# Reading a nanobody interface on a DUF7344 protein

Our target is a DUF7344 domain-containing protein from the Halobacteriales, possibly one domain of a longer chain. The site is almost entirely helical and mixes charged side chains with aromatic and aliphatic ones.

Target sequence: MTHGVDEATVRDKRLEDAGIDSNRLGDALDDPHCQYLLQYLRDTTGSASISDCATYVVSQITDSPQEEVSDDVLRRVQTWFYHGQLPMLDEHGVVEFDPDSRTVRLADDSPV

Starting nanobody: EVQLVESGGGLVQAGGSLRLSCVASGIIGSRYSFAWYRQPPGNERDWVATILRRSADYADSVKGRFTVSRDNAKNTLYLQMNSLEPEDTATYYCWDFNNLIWGQGTLVTVSS

This is the structural model for those sequences.
Amino acid sequence: MTHGVDEATVRDKRLEDAGIDSNRLGDALDDPHCQYLLQYLRDTTGSASISDCATYVVSQITDSPQEEVSDDVLRRVQTWFYHGQLPMLDEHGVVEFDPDSRTVRLADDSPV
Amino acid sequence: EVQLVESGGGLVQAGGSLRLSCVASGIIGSRYSFAWYRQPPGNERDWVATILRRSADYADSVKGRFTVSRDNAKNTLYLQMNSLEPEDTATYYCWDFNNLIWGQGTLVTVSS
């Protein structure tokens, strides 16, 4: 199956033309965890909790029912989302992340 | 089947350096999302850093001191730790976000 490279190259060029660091954001957008995270946020009205985001993402990665997702795996993903992924996406205007309430929403003016 | 084996831990004086390795046994393919976590004695595991295809994110507590890298030909992830402090004392684990697996960990002890 052909995919990815040409589309990612075009997207990364658009980001760079817009003044956005395509290495960091492009890498995230190619990562399945970020892809499922953004899919979930697009389908969610308002803000979502980091816990709900992580549960959805892990269930999609593992192709498992949400109630069967391990708490240990969820904590690993939530910790990464909280400290790494969500702050990075917020910095680039993709999401609005509130670390105090541990909620996130898709930004209105997201470049992606 | 993918397994992760960490190594390179040991006893080091504060201000010193260590380089940790995480060797993946088996074929990793196009997997991009790997991380280092650490578990200080008596505490929960904390996120340290994540490496993607081209870029990396770091916890605030290690920025400027730690660097992650990978050698895809060797299926190996590295964590270069400089300017070590006693609070960096922990068991360090690598994590594969795609297969959702840990290694066994490698202990780093930083003495003052």

Every structure and effect we discuss comes from comparing computed models, and nothing is measured. Numbering runs sequentially along each chain, without an antibody scheme, and mutations are always in the binder.

At the start, the binder's CDR2 loop faces target Arg24, Asp27 and Asp30. CDR3 reaches target His33, Thr62, Val73 and Trp80, while the framework lies along the helix carrying target Arg76 and Trp80.

## 1. Asn98→Tyr

Asn98, in CDR3, only grazes target Pro32, His33 and Ile61. We assess the Asn98→Tyr variant, and it is predicted to bind more strongly than the start, so it becomes the working design. The tyrosine itself just brushes target His33 and Ile61. A ring may suit this partly nonpolar spot, but such light contacts hardly explain the gain.

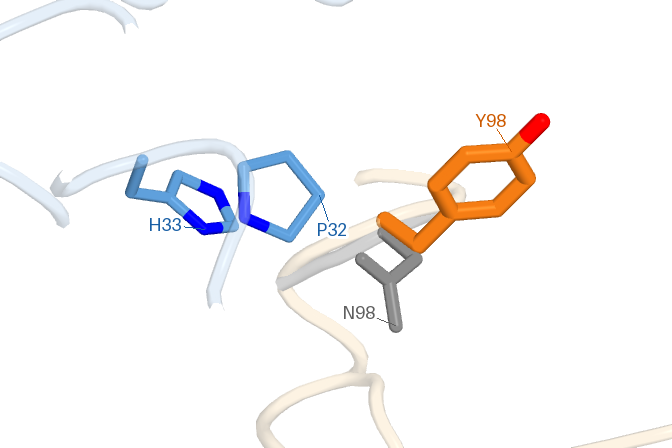
Asn98→Tyr beside target Pro32 and His33, with the old side chain gray, the new one orange and target residues blue. Here and below, any dashes link polar atoms that lie close in one sampled model; the text counts only contacts that most of the models share.

## 2. Tyr32→Val/Leu100→Gly

In CDR1, Tyr32 rests on target Pro32; in CDR3, Leu100 rests on target Thr62 and Val73. Basically, Tyr32→Val/Leu100→Gly leaves predicted binding about where it was, and the working design stays. Neither new residue keeps a steady contact, and binder Phe97 loses its backbone hydrogen bond to target His33. Perhaps the two old side chains contribute little.

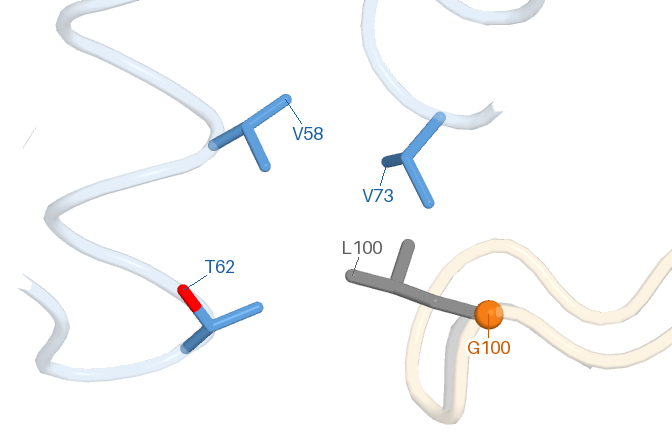
Leu100→Gly near target Val58, Thr62 and Val73.

## 3. Leu52→Tyr/Asp57→Tyr

Leu52 lies against target Asp27 and Asp31, while Asp57 forms a salt bridge with target Arg24 and touches Gly84. We make a change to CDR2: Leu52→Tyr/Asp57→Tyr. The predicted outcome is a steep decline. The model cannot place this binder with confidence, so we have no new contacts to read. Two bulky rings may crowd the loop, though we cannot blame either alone.

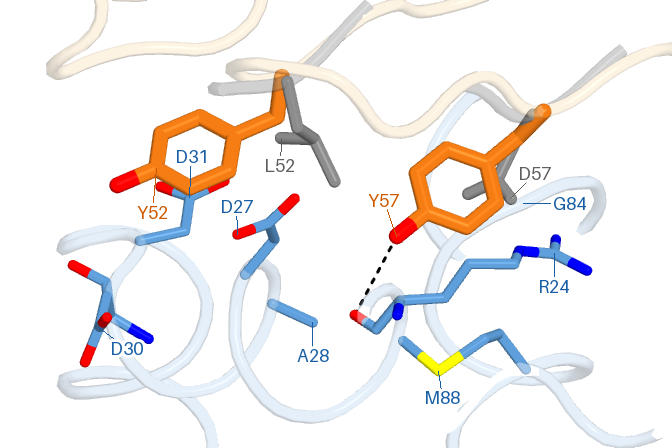
Leu52→Tyr/Asp57→Tyr with target Arg24, Asp27, Asp31 and Gly84.

## 4. Phe34→Met/Phe97→Asn

Phe34 has no lasting target contact. Phe97 packs against target His33, Val77 and Trp80, and its backbone hydrogen-bonds to His33. Phe34→Met/Phe97→Asn: a much worse binder, by prediction. Asn97 keeps only the Trp80 contact, and binder Ser33 loses its hydrogen bond to target Asp31. A small amide probably suits this hydrophobic spot poorly, although Met34 could also disturb the fold.

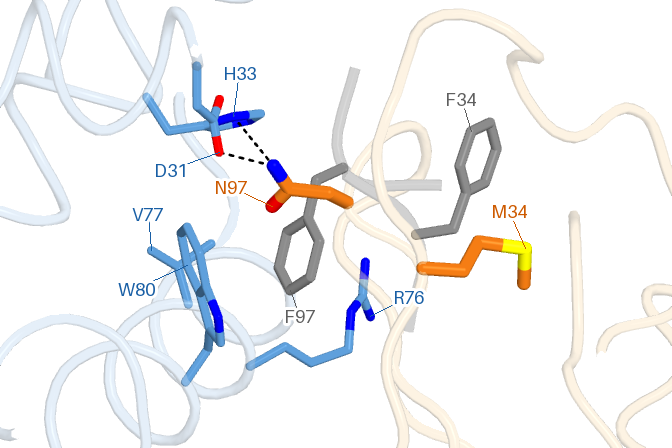
Phe34→Met/Phe97→Asn with target Asp31, His33, Val77 and Trp80.

## 5. Leu52→Phe

We return to Leu52, against target Asp27 and Asp31. For predicted binding, Leu52→Phe is strongly detrimental. The ring touches only Asp27. Nearby, binder Arg54 loses its hydrogen bond to the backbone of target Ser22 and its packing on Asn23, suggesting that the larger residue displaces the loop.

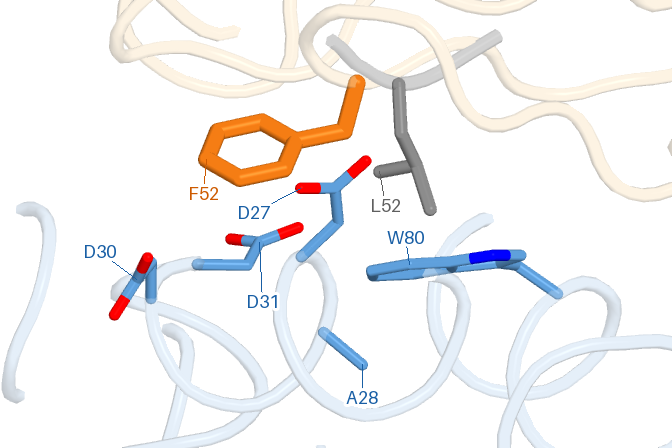
Leu52→Phe among target Asp27, Asp30, Asp31 and Trp80.

## 6. Asp57→Gln/Leu100→Phe

Asp57 still pairs with target Arg24, and Leu100 still touches target Thr62 and Val73. Swapping in Asp57→Gln/Leu100→Phe is expected to leave us a far stronger binder, and this becomes the working design.

Gln57 trades the salt bridge for hydrogen bonds to target Trp80 and Gln85. Phe100 spreads across target Val58, Ile61, Thr62 and Val73. A longer amide reaching new partners and a ring covering more nonpolar surface are both plausible gains, but this variant cannot separate them.

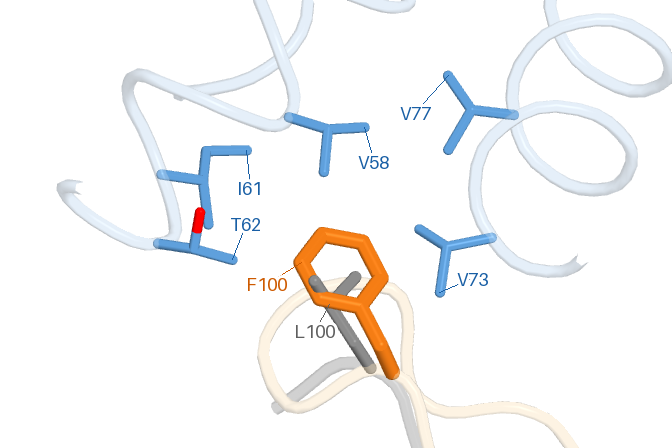
Leu100→Phe against target Val58, Ile61, Thr62, Val73 and Val77.

## 7. Leu52→Phe

In the new working design, Leu52 packs only on target Asp27. We assess Leu52→Phe here, and the variant is predicted to bind less strongly. The ring now touches target Asp27, Asp30, Asp31 and Pro32. More contact need not help: pressing a hydrophobic ring against carboxylates may deprive them of water without offering hydrogen bonds in return.

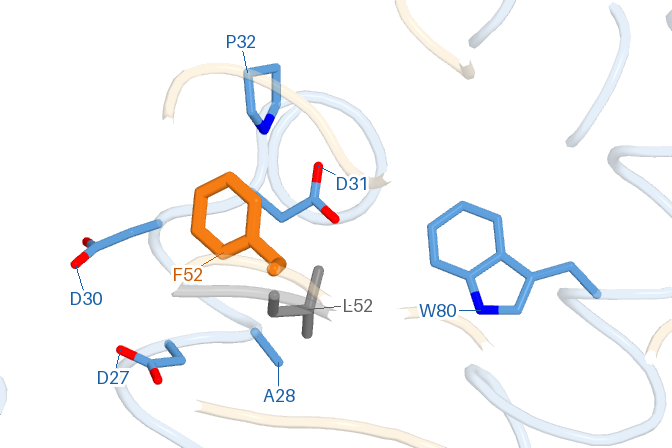
Leu52→Phe with target Asp27, Asp30, Asp31 and Pro32.

## 8. Ala56→Thr/Phe97→Val

Ala56 makes no steady contact, while Phe97 sits against target His33, Val77 and Trp80. Basically, Ala56→Thr/Phe97→Val pushes predicted binding sharply downward. Thr56 finds no partner, and Val97 retains only its contacts with His33. Binder Arg45 also loses its backbone hydrogen bond to target Arg76, and their positive charges come close. Valine may be too short for this position, though its effect is not isolated.

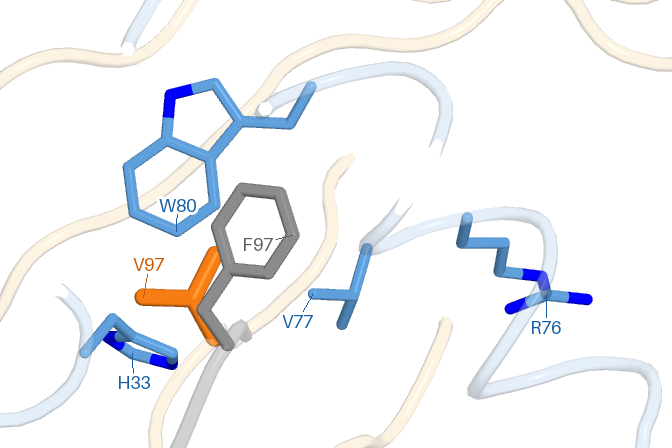
Phe97→Val with target His33, Arg76, Val77 and Trp80.

## 9. Tyr98→Met

Tyr98 lightly touches target His33 and Ile61. We make one change, Tyr98→Met, and the predicted outcome is essentially no change, so we keep tyrosine. Methionine settles against target Pro32 instead. The position apparently accepts a sizable, largely nonpolar side chain with or without a ring.

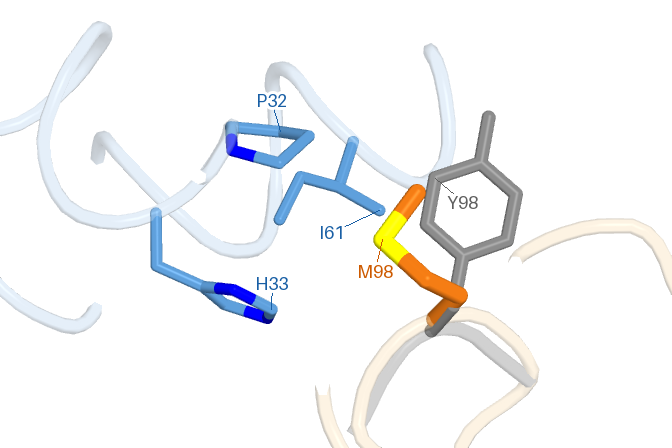
Tyr98→Met beside target Pro32, His33 and Ile61.

## 10. Ser55→Ile

Ser55 touches target Arg24 and hydrogen-bonds to target Asp27 through both backbone and side chain. Ser55→Ile: a far worse binder in the model. Isoleucine packs on both residues but loses the hydrogen bonds. Binder Arg54 also gives up its salt bridge to target Asp12 and its bonds to Ser22 and Asn23. The small hydroxyl side chain probably helps seat this whole turn on the carboxylate.

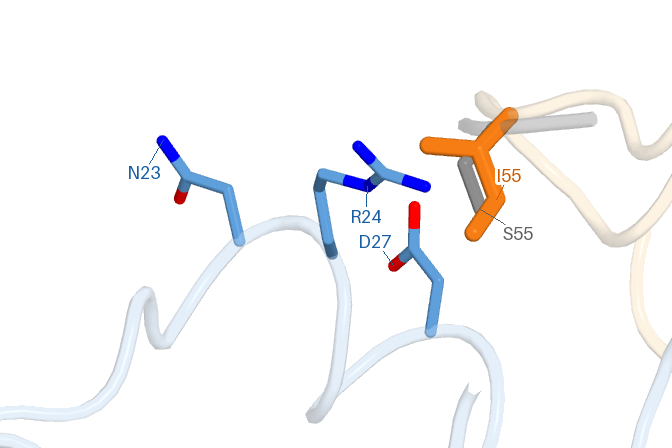
Ser55→Ile near target Asn23, Arg24 and Asp27.

## 11. Gln57→His

Gln57 hydrogen-bonds to target Trp80 and Gln85. For binding as modelled, Gln57→His is detrimental. Histidine packs against target Trp80 and Met88 without making those bonds, and binder Thr50 loses its own bond to Trp80. The rigid ring seems unable to position its polar atoms as glutamine does.

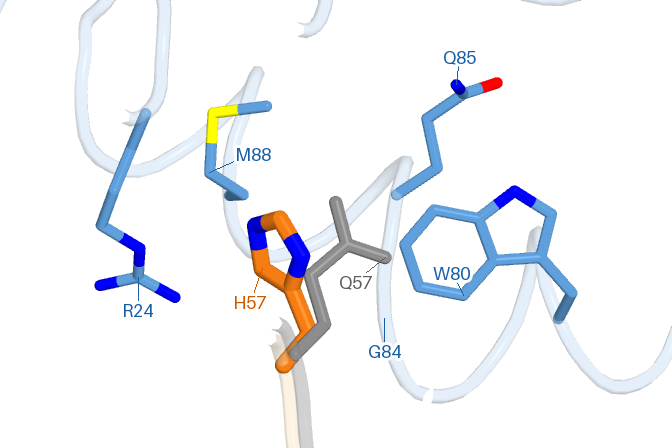
Gln57→His with target Trp80, Gln85 and Met88.

## 12. Arg31→Phe/Phe100→Ile

Arg31 has no steady partner, while Phe100 covers target Val58, Ile61, Thr62 and Val73. Swapping in Arg31→Phe/Phe100→Ile is predicted to leave a weaker binder. Phe31 finds no partner either, and Ile100 reaches only Thr62 and Val73, as leucine did. Binder Arg45 again loses its bond to target Arg76. The reduced coverage is a likely cause, although we cannot clear Phe31.

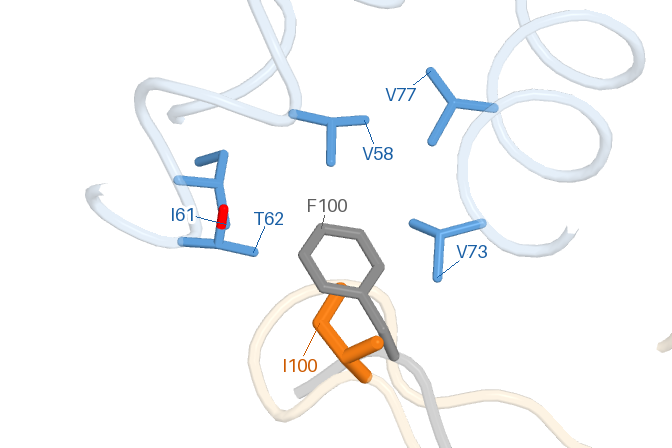
Phe100→Ile against target Val58, Ile61, Thr62 and Val73.

## 13. Leu52→Asn/Ser55→Met

Both Leu52 and Ser55 contact target Asp27, the serine through hydrogen bonds. We assess Leu52→Asn/Ser55→Met, and the variant is expected to bind less strongly than the working design. Asn52 makes no steady contact, and Met55 moves over to target Met88. Binder Tyr37 and Arg45 lose their hydrogen bonds to target Arg76. Releasing Asp27 may let the whole nanobody shift.

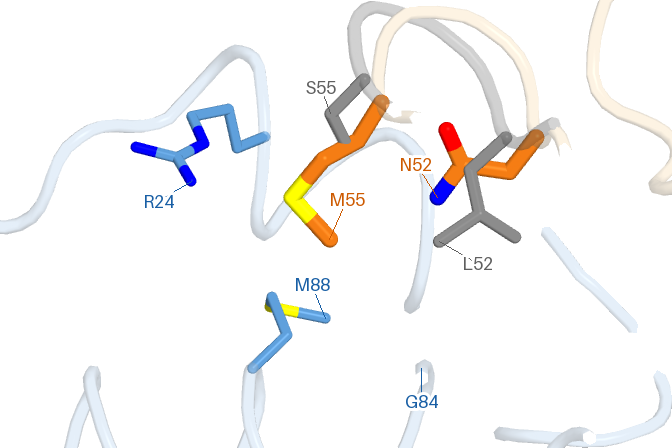
Leu52→Asn/Ser55→Met with target Arg24, Gly84 and Met88, the old binder laid onto the new pose.

## 14. Gly29→Leu/Leu52→Phe/Phe97→Val

Gly29 has no lasting contact, Leu52 touches target Asp27, and Phe97 meets target His33, Val77 and Trp80. Basically, Gly29→Leu/Leu52→Phe/Phe97→Val drives computed binding far downward. Leu29 gains no partner, Phe52 touches target Asp27, Asp31 and Trp80, and Val97 loses Val77. Binder Arg45 and Trp102 lose hydrogen bonds to target Arg76 and Asp72, respectively. Phe52 is already costly alone, so we cannot tell what the others add.

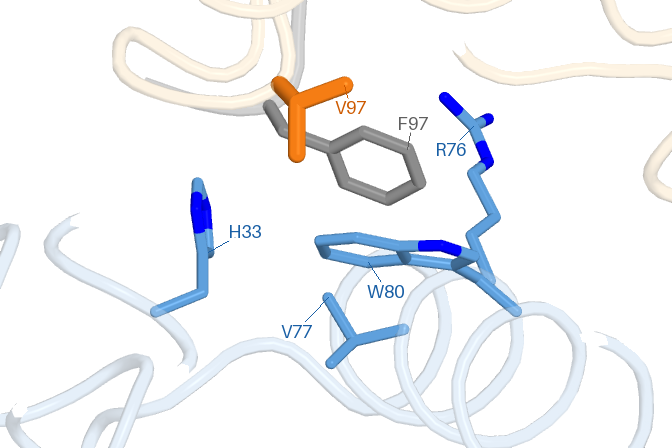
Phe97→Val beside target His33, Val77 and Trp80.

## 15. Arg31→Ser/Phe97→Leu/Tyr98→Phe

Arg31 still lacks a partner, Phe97 packs on target His33, Val77 and Trp80, and Tyr98 skims target His33 and Ile61. We make the change Arg31→Ser/Phe97→Leu/Tyr98→Phe. The predicted outcome is an improvement, and we adopt it as the working design.

Ser31 makes no steady contact. Leu97 keeps the backbone bond to His33 but packs only on Trp80, while Phe98 now sits firmly against target Pro32, His33 and Ile61. Leucine may leave its neighbor room to settle, though no single mutation can take the credit. The gain comes despite binder Arg53 losing its salt bridge to target Asp30.

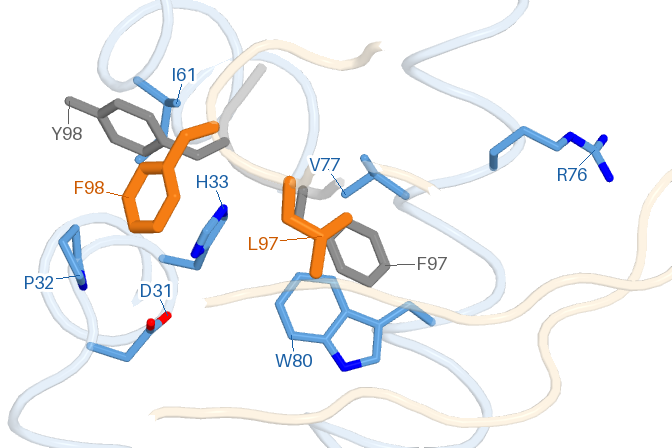
Phe97→Leu/Tyr98→Phe with target Pro32, His33, Ile61 and Trp80.

## 16. Gln57→Asn

Gln57 continues to bridge target Trp80 and Gln85. Gln57→Asn: a worse binder, according to the prediction. Asparagine hydrogen-bonds to target Arg24 instead, the partner aspartate once used. The amide is the same but the chain is one carbon shorter, so reach probably matters here.

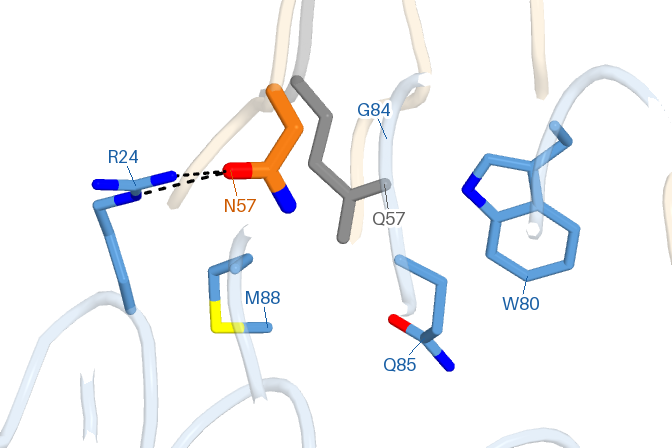
Gln57→Asn with target Arg24, Trp80 and Gln85.

## 17. Leu52→Phe/Ala56→Thr/Leu97→Phe

Leu52 now touches target Asp27, Ala28 and Asp31, Ala56 has no steady partner, and Leu97 packs on target Trp80. For predicted binding, Leu52→Phe/Ala56→Thr/Leu97→Phe is detrimental. Phe52 spreads onto target Asp30 and Pro32, Thr56 bonds to target Arg24, and Phe97 recovers packing on target His33 and Val77. Binder Ser55, however, loses its hydrogen bonds to Asp27. That loss may outweigh the additions, with Phe52 the natural suspect.

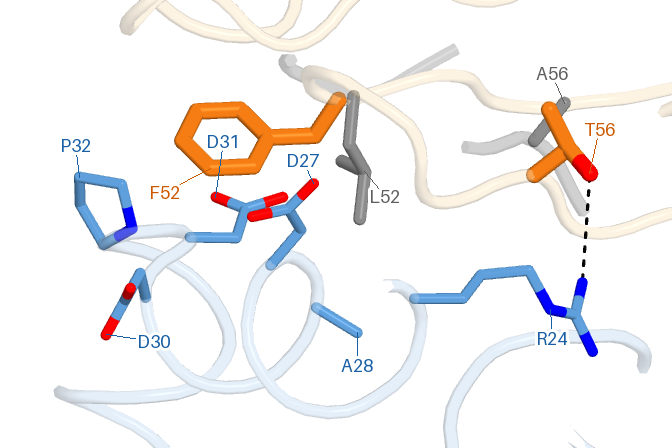
Leu52→Phe/Ala56→Thr with target Arg24, Asp27, Asp30, Asp31 and Pro32.

## 18. Leu52→Ile

Leu52 lies against target Asp27, Ala28 and Asp31. Swapping in Leu52→Ile is predicted to leave a much weaker binder. Isoleucine keeps both aspartates but misses Ala28. Binder Arg54 stops packing on Asp27 and binder Trp95 leaves target Val73, although binder Arg53 regains its salt bridge to target Asp30. Branching nearer the backbone may distort the fit, but these modest changes do not fully explain so large a drop.

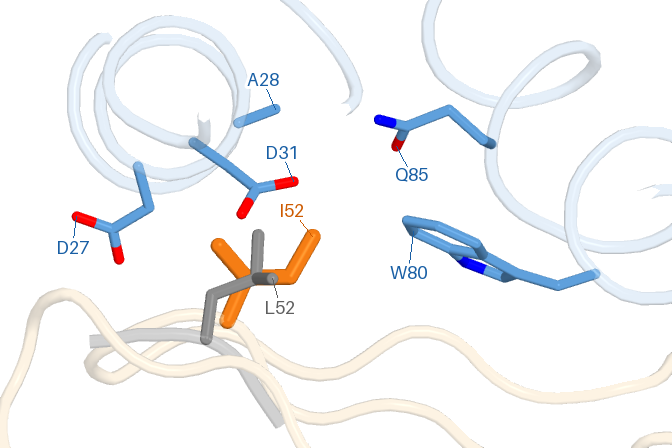
Leu52→Ile with target Asp27, Ala28 and Asp31.

## What this target wants

The best design is variant 15, carrying Arg31→Ser/Asp57→Gln/Phe97→Leu/Asn98→Phe/Leu100→Phe. It is predicted to bind far better than the start, with a confidently modelled interface.

Final sequence: EVQLVESGGGLVQAGGSLRLSCVASGIIGSSYSFAWYRQPPGNERDWVATILRRSAQYADSVKGRFTVSRDNAKNTLYLQMNSLEPEDTATYYCWDLFNFIWGQGTLVTVSS

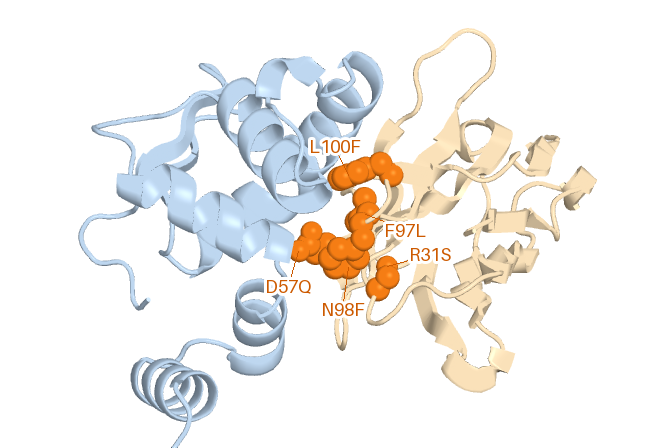
The final complex, with the target pale blue, the binder pale orange and side chains that differ from the start as orange spheres.

In CDR2, the predictions favor precise shape and hydrogen bonding. They favor leucine at 52, serine at 55 bonding to target Asp27 alongside binder Arg54, and glutamine at 57 reaching target Trp80 and Gln85.

In CDR3, they favor hydrophobic coverage: leucine or phenylalanine at 97 against target Trp80, a sizable side chain such as phenylalanine at 98 by target Pro32, His33 and Ile61, and phenylalanine at 100 over the patch around target Val58 and Val73. Much of this evidence comes from combined mutations.

The untested supporting positions include binder Tyr37, Glu44, Arg45, Trp95 and Trp102 around target Arg76, and binder Trp47 and Thr50 on target Trp80.

The predictions argue against rings or isoleucine at 52, bulky hydrophobic residues at 55, histidine or asparagine at 57 and, less certainly, valine or asparagine at 97. They favor new packing that leaves the hydrogen bonds to target Asp27 and Trp80 intact.